# Fitting a minibinder to an arginine-rich face of an OmpR/PhoB-type domain

Arginine makes an awkward surface to bind. Its side chain is long and flexible, greasy along the stem and charged at the tip, and a partner that covers it must make up for the water it displaces. This site, on an OmpR/PhoB-type domain-containing protein from Sphingomonas, sets several arginines around a small nonpolar patch.

Target sequence: MDSHCPHCGADQPDRVERFGLIVQRDPGAVYWKGIRYHRPPGEVETLYHLVRRGRASHLTLAMLTVGEDAETDVAKVRICRLRRWLRSLGGEVTISTERGWGYVLERALDANRR

Starting binder, 76 residues: PTEIERKFLDILREDIGDLADEKKDELGDVLGYFLYYAKHYGRAVVRREVIEMLEQYNLSDKNIDRIVDLVMKYVQ

Every structure and binding effect here is a computational prediction, with no experimental measurement behind it.

A helix of the target presents Val77 and Cys80 alongside Lys76, Arg81, Arg83, Arg84 and Arg87. Nearby, Thr97 and Tyr103 sit on strands and Arg99 on a loop. The binder meets this face mainly with its helices 2 and 3. At each step, a script makes one or more replacements in the incumbent, the best design so far, and the variant is compared with it.

## Cys80 and the surrounding arginines

Step 1 makes the replacement Met53→Leu in helix 3, and the variant ranks worse. Met53 lies against the target's Cys80 and Arg84, whereas the leucine version has no reliably predicted placement. Both side chains are hydrophobic, so shape is the likely issue: slender, flexible methionine may fit where branched leucine cannot. The starting design remains the incumbent.

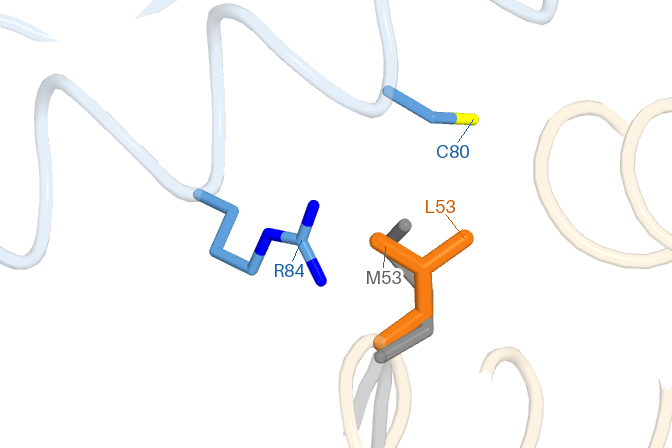
Met53→Leu beside the target's Cys80 and Arg84, with the old side chain in gray, the new one in orange and target residues in blue. Here and below, any dashes link polar atoms that lie close in one sampled model; some don't hold up in repeat predictions, and the text doesn't count them.

Step 2 tries Asp25→Gln/Glu26→Asp in helix 2. By the model, this binder is far less likely to bind. Asp25 rests on the target's Thr97 and Arg99 and forms a salt bridge with the latter, while Glu26 lies along Arg83 and pairs with Arg87. One replacement removes a charge and the other shortens an acid's reach, and either could explain the failure to find a clear pose.

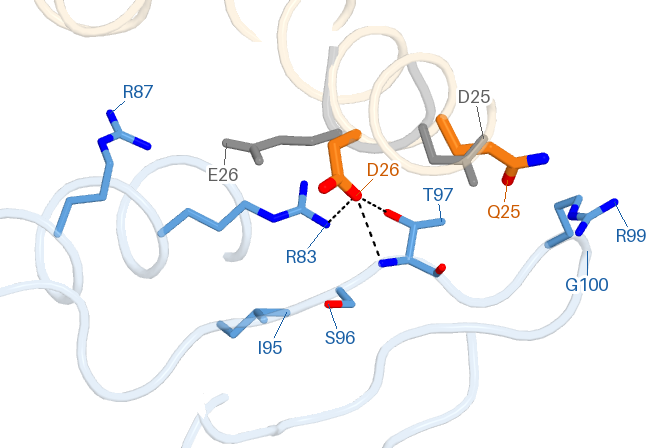
Asp25→Gln/Glu26→Asp near the target's Arg83, Arg87, Thr97 and Arg99.

Step 3 is Glu26→Asn alone, which ranks far worse. Asparagine is neutral and one carbon shorter, so it cannot form the salt bridge to the target's Arg87 and offers Arg83 less to lean on. This glutamate seems to matter in its own right, whether for charge, length or both.

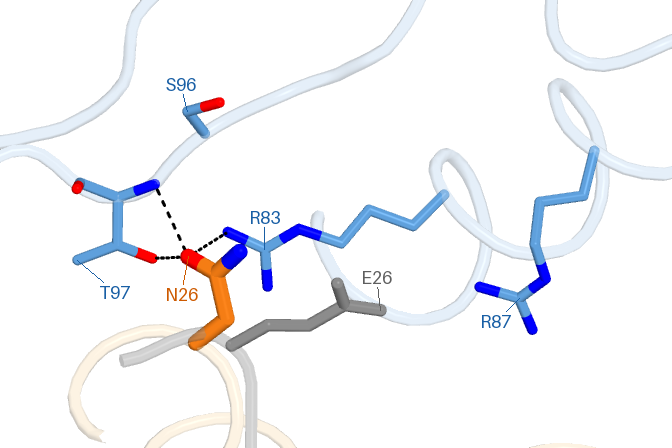
Glu26→Asn with the target's Arg83 and Arg87.

Step 4 introduces Glu5→Lys in helix 1, and the design ranks far below the incumbent. Glu5 forms a salt bridge with the target's Arg99. Lysine would turn that attraction into repulsion, a plausible reason why the complex is no longer modelled with confidence.

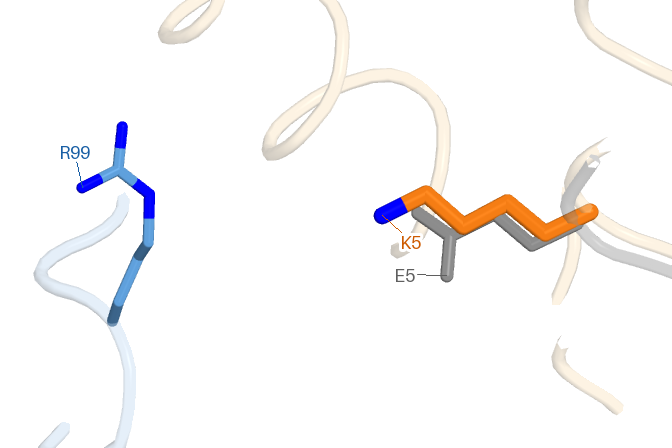
Glu5→Lys next to the target's Arg99.

## Along helix 2 and across to helix 3

With Lys39→Ile/Gln56→His, step 5 yields a binder much less likely to bind, by the model. Lys39 in helix 2 pairs with the target's Asp73, and Gln56 in helix 3 rests against Arg87. Isoleucine has no charge to offer, and histidine puts a rigid ring in place of a flexible amide. Their effects cannot be separated here.

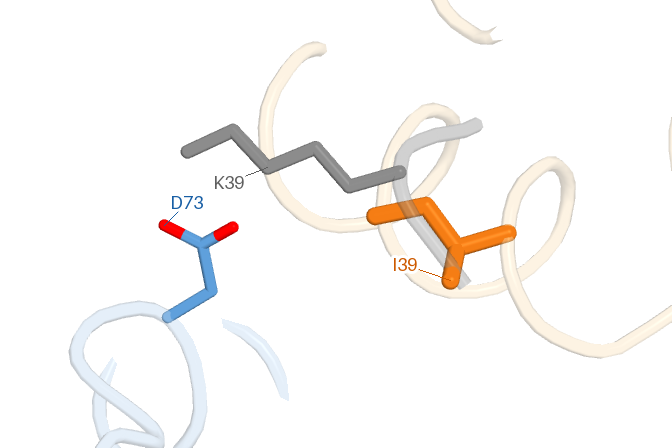
Lys39→Ile beside the target's Asp73.

Step 6 combines Lys24→Tyr/Tyr33→Ser/Tyr36→His/Lys39→Phe, all in helix 2, and ranks far worse. Tyr33 covers the target's Val77 and Cys80, and Tyr36 lies over Asp73 and Val77. Smaller, more polar side chains would leave this patch partly bare, which may be why no convincing complex emerges. The variant also gives up the Lys39 salt bridge and changes a residue that only grazes the target's Arg99, so the tyrosines may not be the whole story.

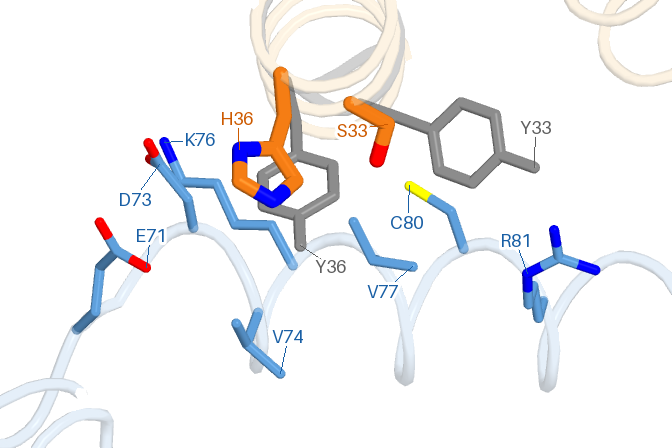
Tyr33→Ser and Tyr36→His, laid onto the incumbent's pose, near the target's Asp73, Val77 and Cys80.

Step 7 brings Asp25→Glu/Tyr36→Met/Glu52→Arg/Gln56→Glu. The model rates binding as far less likely. The acid facing the target's Arg99 grows longer, a ring leaves Val77, the helix 3 glutamate paired with Arg84 turns positive, and the neighbor of Arg87 turns negative. With so much changed and no dependable pose to inspect, the cause stays open.

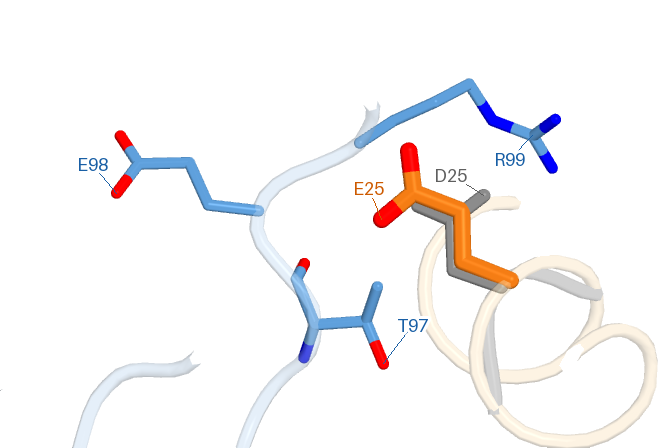
Asp25→Glu, superimposed on the incumbent's pose, with the target's Thr97, Glu98 and Arg99.

Step 8 pairs Glu26→Asp/Tyr33→Ser and again ranks far worse. Aspartate keeps the charge but may fall short of the target's Arg87, and serine cannot span Val77 and Cys80 as tyrosine does. Each has already appeared in a poorly ranked variant, though neither is ever tested alone.

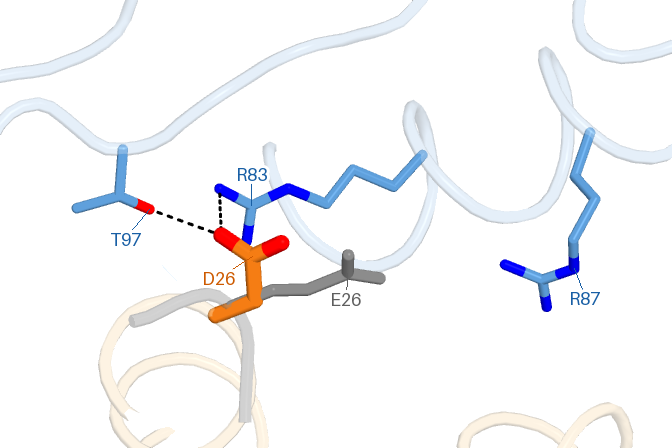
Glu26→Asp with the target's Arg83, Arg87 and Thr97.

In step 9, Lys23→Glu/Asp25→Asn/Asn58→Gly/Asp61→Glu drops the design far down the ranking. Of these binder positions, only 25 is in steady contact with the target. Asparagine resembles aspartate in shape but cannot form its salt bridge with Arg99, making it the natural suspect. The other replacements, including a glycine in the loop after helix 3, could still act through the binder's fold.

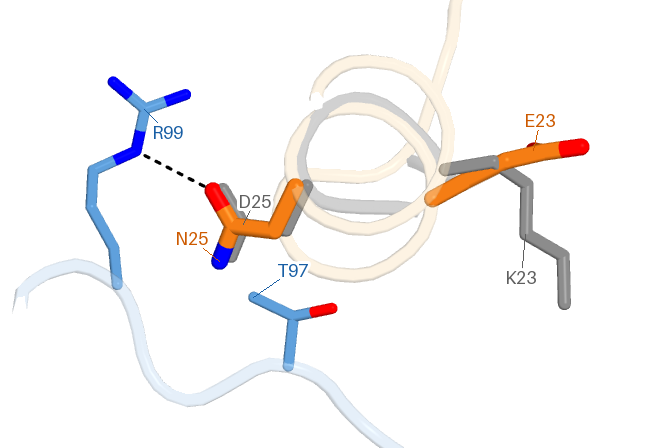
Lys23→Glu and Asp25→Asn near the target's Thr97 and Arg99.

Step 10, Tyr37→Phe/Glu52→Asp, is less likely to bind, by the model. Phenylalanine lacks the hydroxyl that lets Tyr37 hydrogen-bond to the target's Arg81, and aspartate shortens the side chain facing Arg84. Either small deletion might be what leaves the docking uncertain. The starting design is still the incumbent.

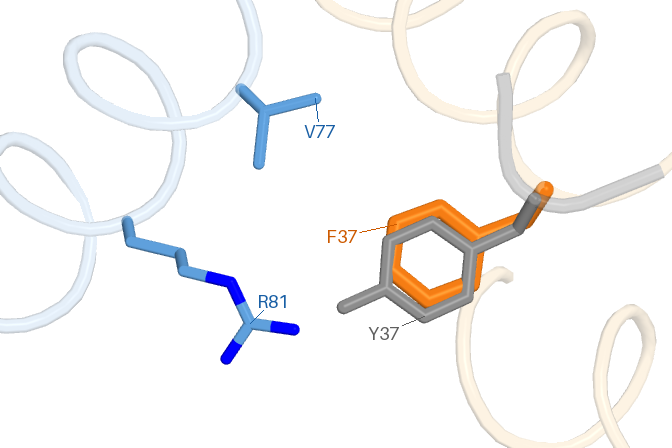
Tyr37→Phe beside the target's Val77 and Arg81.

## Helix 2 around Lys76 and Tyr103

Step 11 makes Gly32→Ala/His40→Arg, and the result ranks better. Neither original residue touches the target consistently. Now Ala32 brushes the target's Asp73 and Lys76, and Arg40 just reaches Asp69. Such light contacts explain little, but alanine favors a helix more than glycine does and may steady the stretch carrying the binder's tyrosines. The gain belongs to the pair, and both replacements pass into the new incumbent.

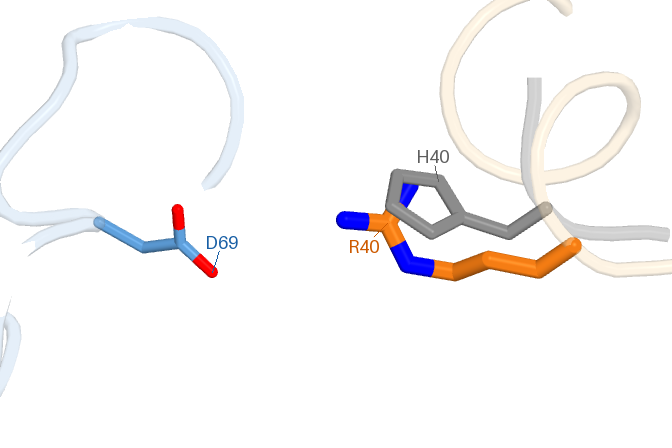
His40→Arg near the target's Asp69.

Step 12 changes only Asp29→Gln, leaving the binder far less likely to bind, by the model. Asp29 forms a salt bridge with the target's Arg83, hydrogen-bonds to Thr97 and Tyr103, and also rests against Tyr103. It thus links the target's helix to its strands. Glutamine can hydrogen-bond too, but it is longer and uncharged, and this spot appears to need a compact acid.

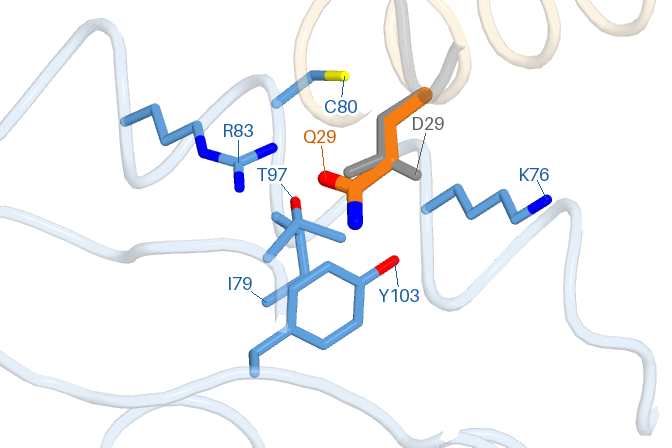
Asp29→Gln, placed on the incumbent's pose, among the target's Lys76, Arg83, Thr97 and Tyr103.

Step 13 tries Asp29→His/Tyr33→Phe/Glu52→Asp/Met53→Phe and ranks far worse. Losing the Asp29 carboxylate might be enough, given the previous step. In addition, Tyr33 loses its hydroxyl where it lies on the target's Val77, Cys80 and Arg81, the acid facing Arg84 shortens, and a bulky ring replaces Met53. The step 11 design stays in place.

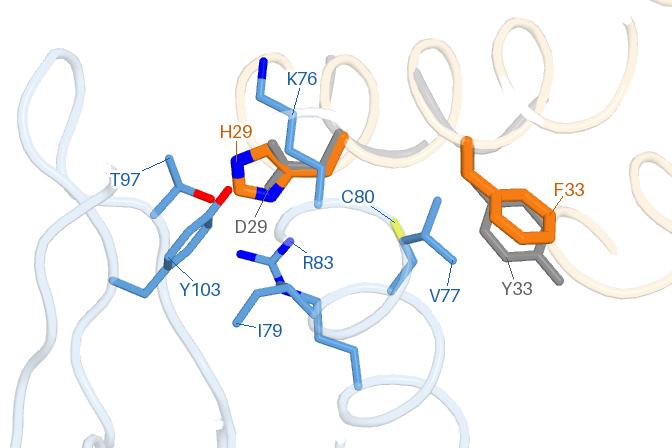
Asp29→His and Tyr33→Phe, overlaid on the incumbent's pose, with the target's Val77, Cys80, Arg83 and Tyr103.

## Arg84 and the Arg99 loop

Step 14 is Gly28→Glu/Glu52→Lys/Asp61→Glu/Tyr74→Glu. By the model, the variant is more likely to bind. Position 52 gives up its salt bridge with the target's Arg84, although the lysine still lies against that residue, and the binder's Glu55 picks up the pairing. Elsewhere, Glu26 regains its bridge to Arg87, Tyr36 meets the target's Val74, and Asp29 loses its hydrogen bond to Thr97.

The binder's positions 28, 61 and 74 make no lasting contact with the target before or after. They may help by making the binder more negative overall or, at 28, by removing another glycine from helix 2. No replacement can be credited individually, and all four are carried forward.

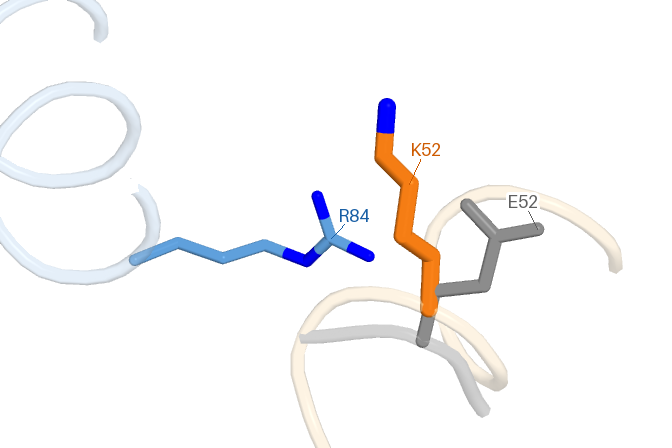
Glu52→Lys beside the target's Arg84.

Step 15, Lys24→Glu, ranks better than that new incumbent. Lys24 holds a positive charge close to the target's Arg99, and glutamate forms a salt bridge there instead. Since nothing else is replaced, turning repulsion into attraction is the likely explanation. Glu24 is kept.

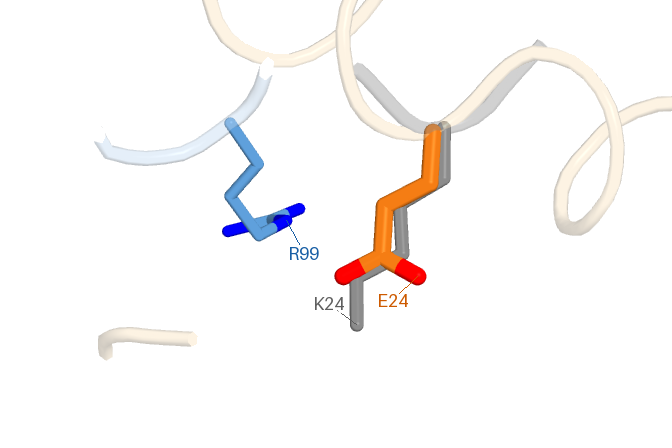
Lys24→Glu next to the target's Arg99.

Step 16 applies Asp25→Tyr/Glu26→Ile/Lys52→Arg/Glu55→Asp, and binding becomes far less likely, by the model. Tyrosine and isoleucine cannot maintain the salt bridges to the target's Arg99 and Arg87, probably the main cost. The replacements at 52, which rests on Arg84, and at 55, now only skimming it, cannot be judged separately.

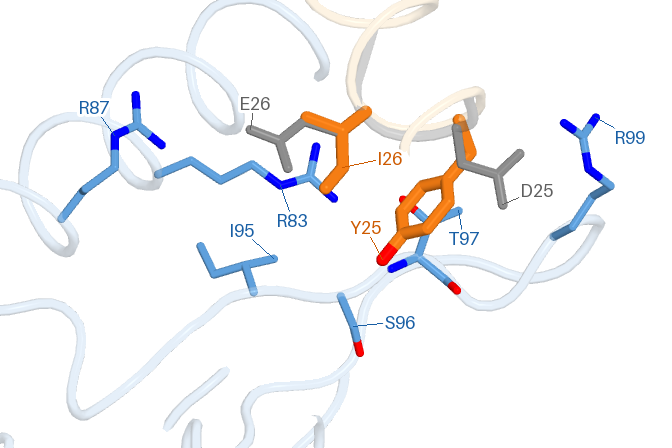
Asp25→Tyr and Glu26→Ile, set onto the incumbent's pose, near the target's Arg83, Arg87, Thr97 and Arg99.

Step 17 makes Glu28→Pro, which ranks far worse. Glu28 has no steady partner on the target, so direct contacts do not explain the result. Proline lacks the backbone NH that a helix needs for hydrogen bonding, and it probably distorts helix 2 between Glu26 and Asp29.

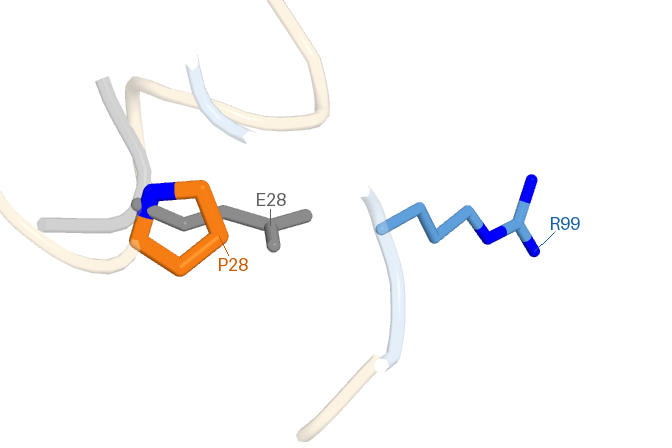
Glu28→Pro with the target's Arg99.

## What this target wants

The best design overall is the incumbent from step 15, carrying Lys24→Glu/Gly28→Glu/Gly32→Ala/His40→Arg/Glu52→Lys/Asp61→Glu/Tyr74→Glu. It ranks far better than the start, and its interface is predicted with confidence.

Final binder: PTEIERKFLDILREDIGDLADEKEDELEDVLAYFLYYAKRYGRAVVRREVIKMLEQYNLSEKNIDRIVDLVMKEVQ

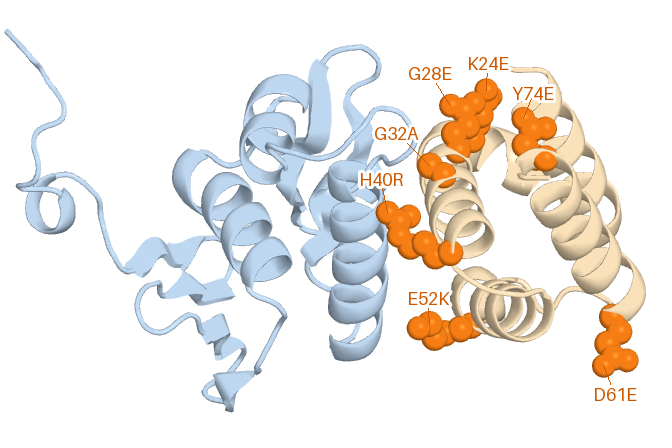
The final complex, with the target in pale blue, the binder in pale orange and side chains that differ from the start as orange spheres.

The predictions favor a cluster of acids on helix 2: Glu24 and Asp25 for the target's Arg99, Glu26 for Arg87, and Asp29 for Arg83 and Tyr103. Single replacements support the choices at 24, 26 and 29, while the evidence for 25 comes from combinations.

Next to the acids, the predictions favor nonpolar cover. The binder's Tyr33 and Tyr36 lie over the target's Val77, Tyr33 and Met53 meet Cys80, and the small Ala32 rests against Lys76. Tyr37 offers a hydrogen bond to Arg81. On helix 3, the long, flexible Lys52, Met53 and Gln56 lie along the target's Arg84 and Arg87, and position 52 need not be acidic.

By these predictions, the things to avoid are lysine near the target's Arg99, neutral replacements for the helix 2 acids, leucine at 53 and proline within helix 2. Shortening Glu26 or shrinking the tyrosines also looks risky, though those replacements are tested only alongside others.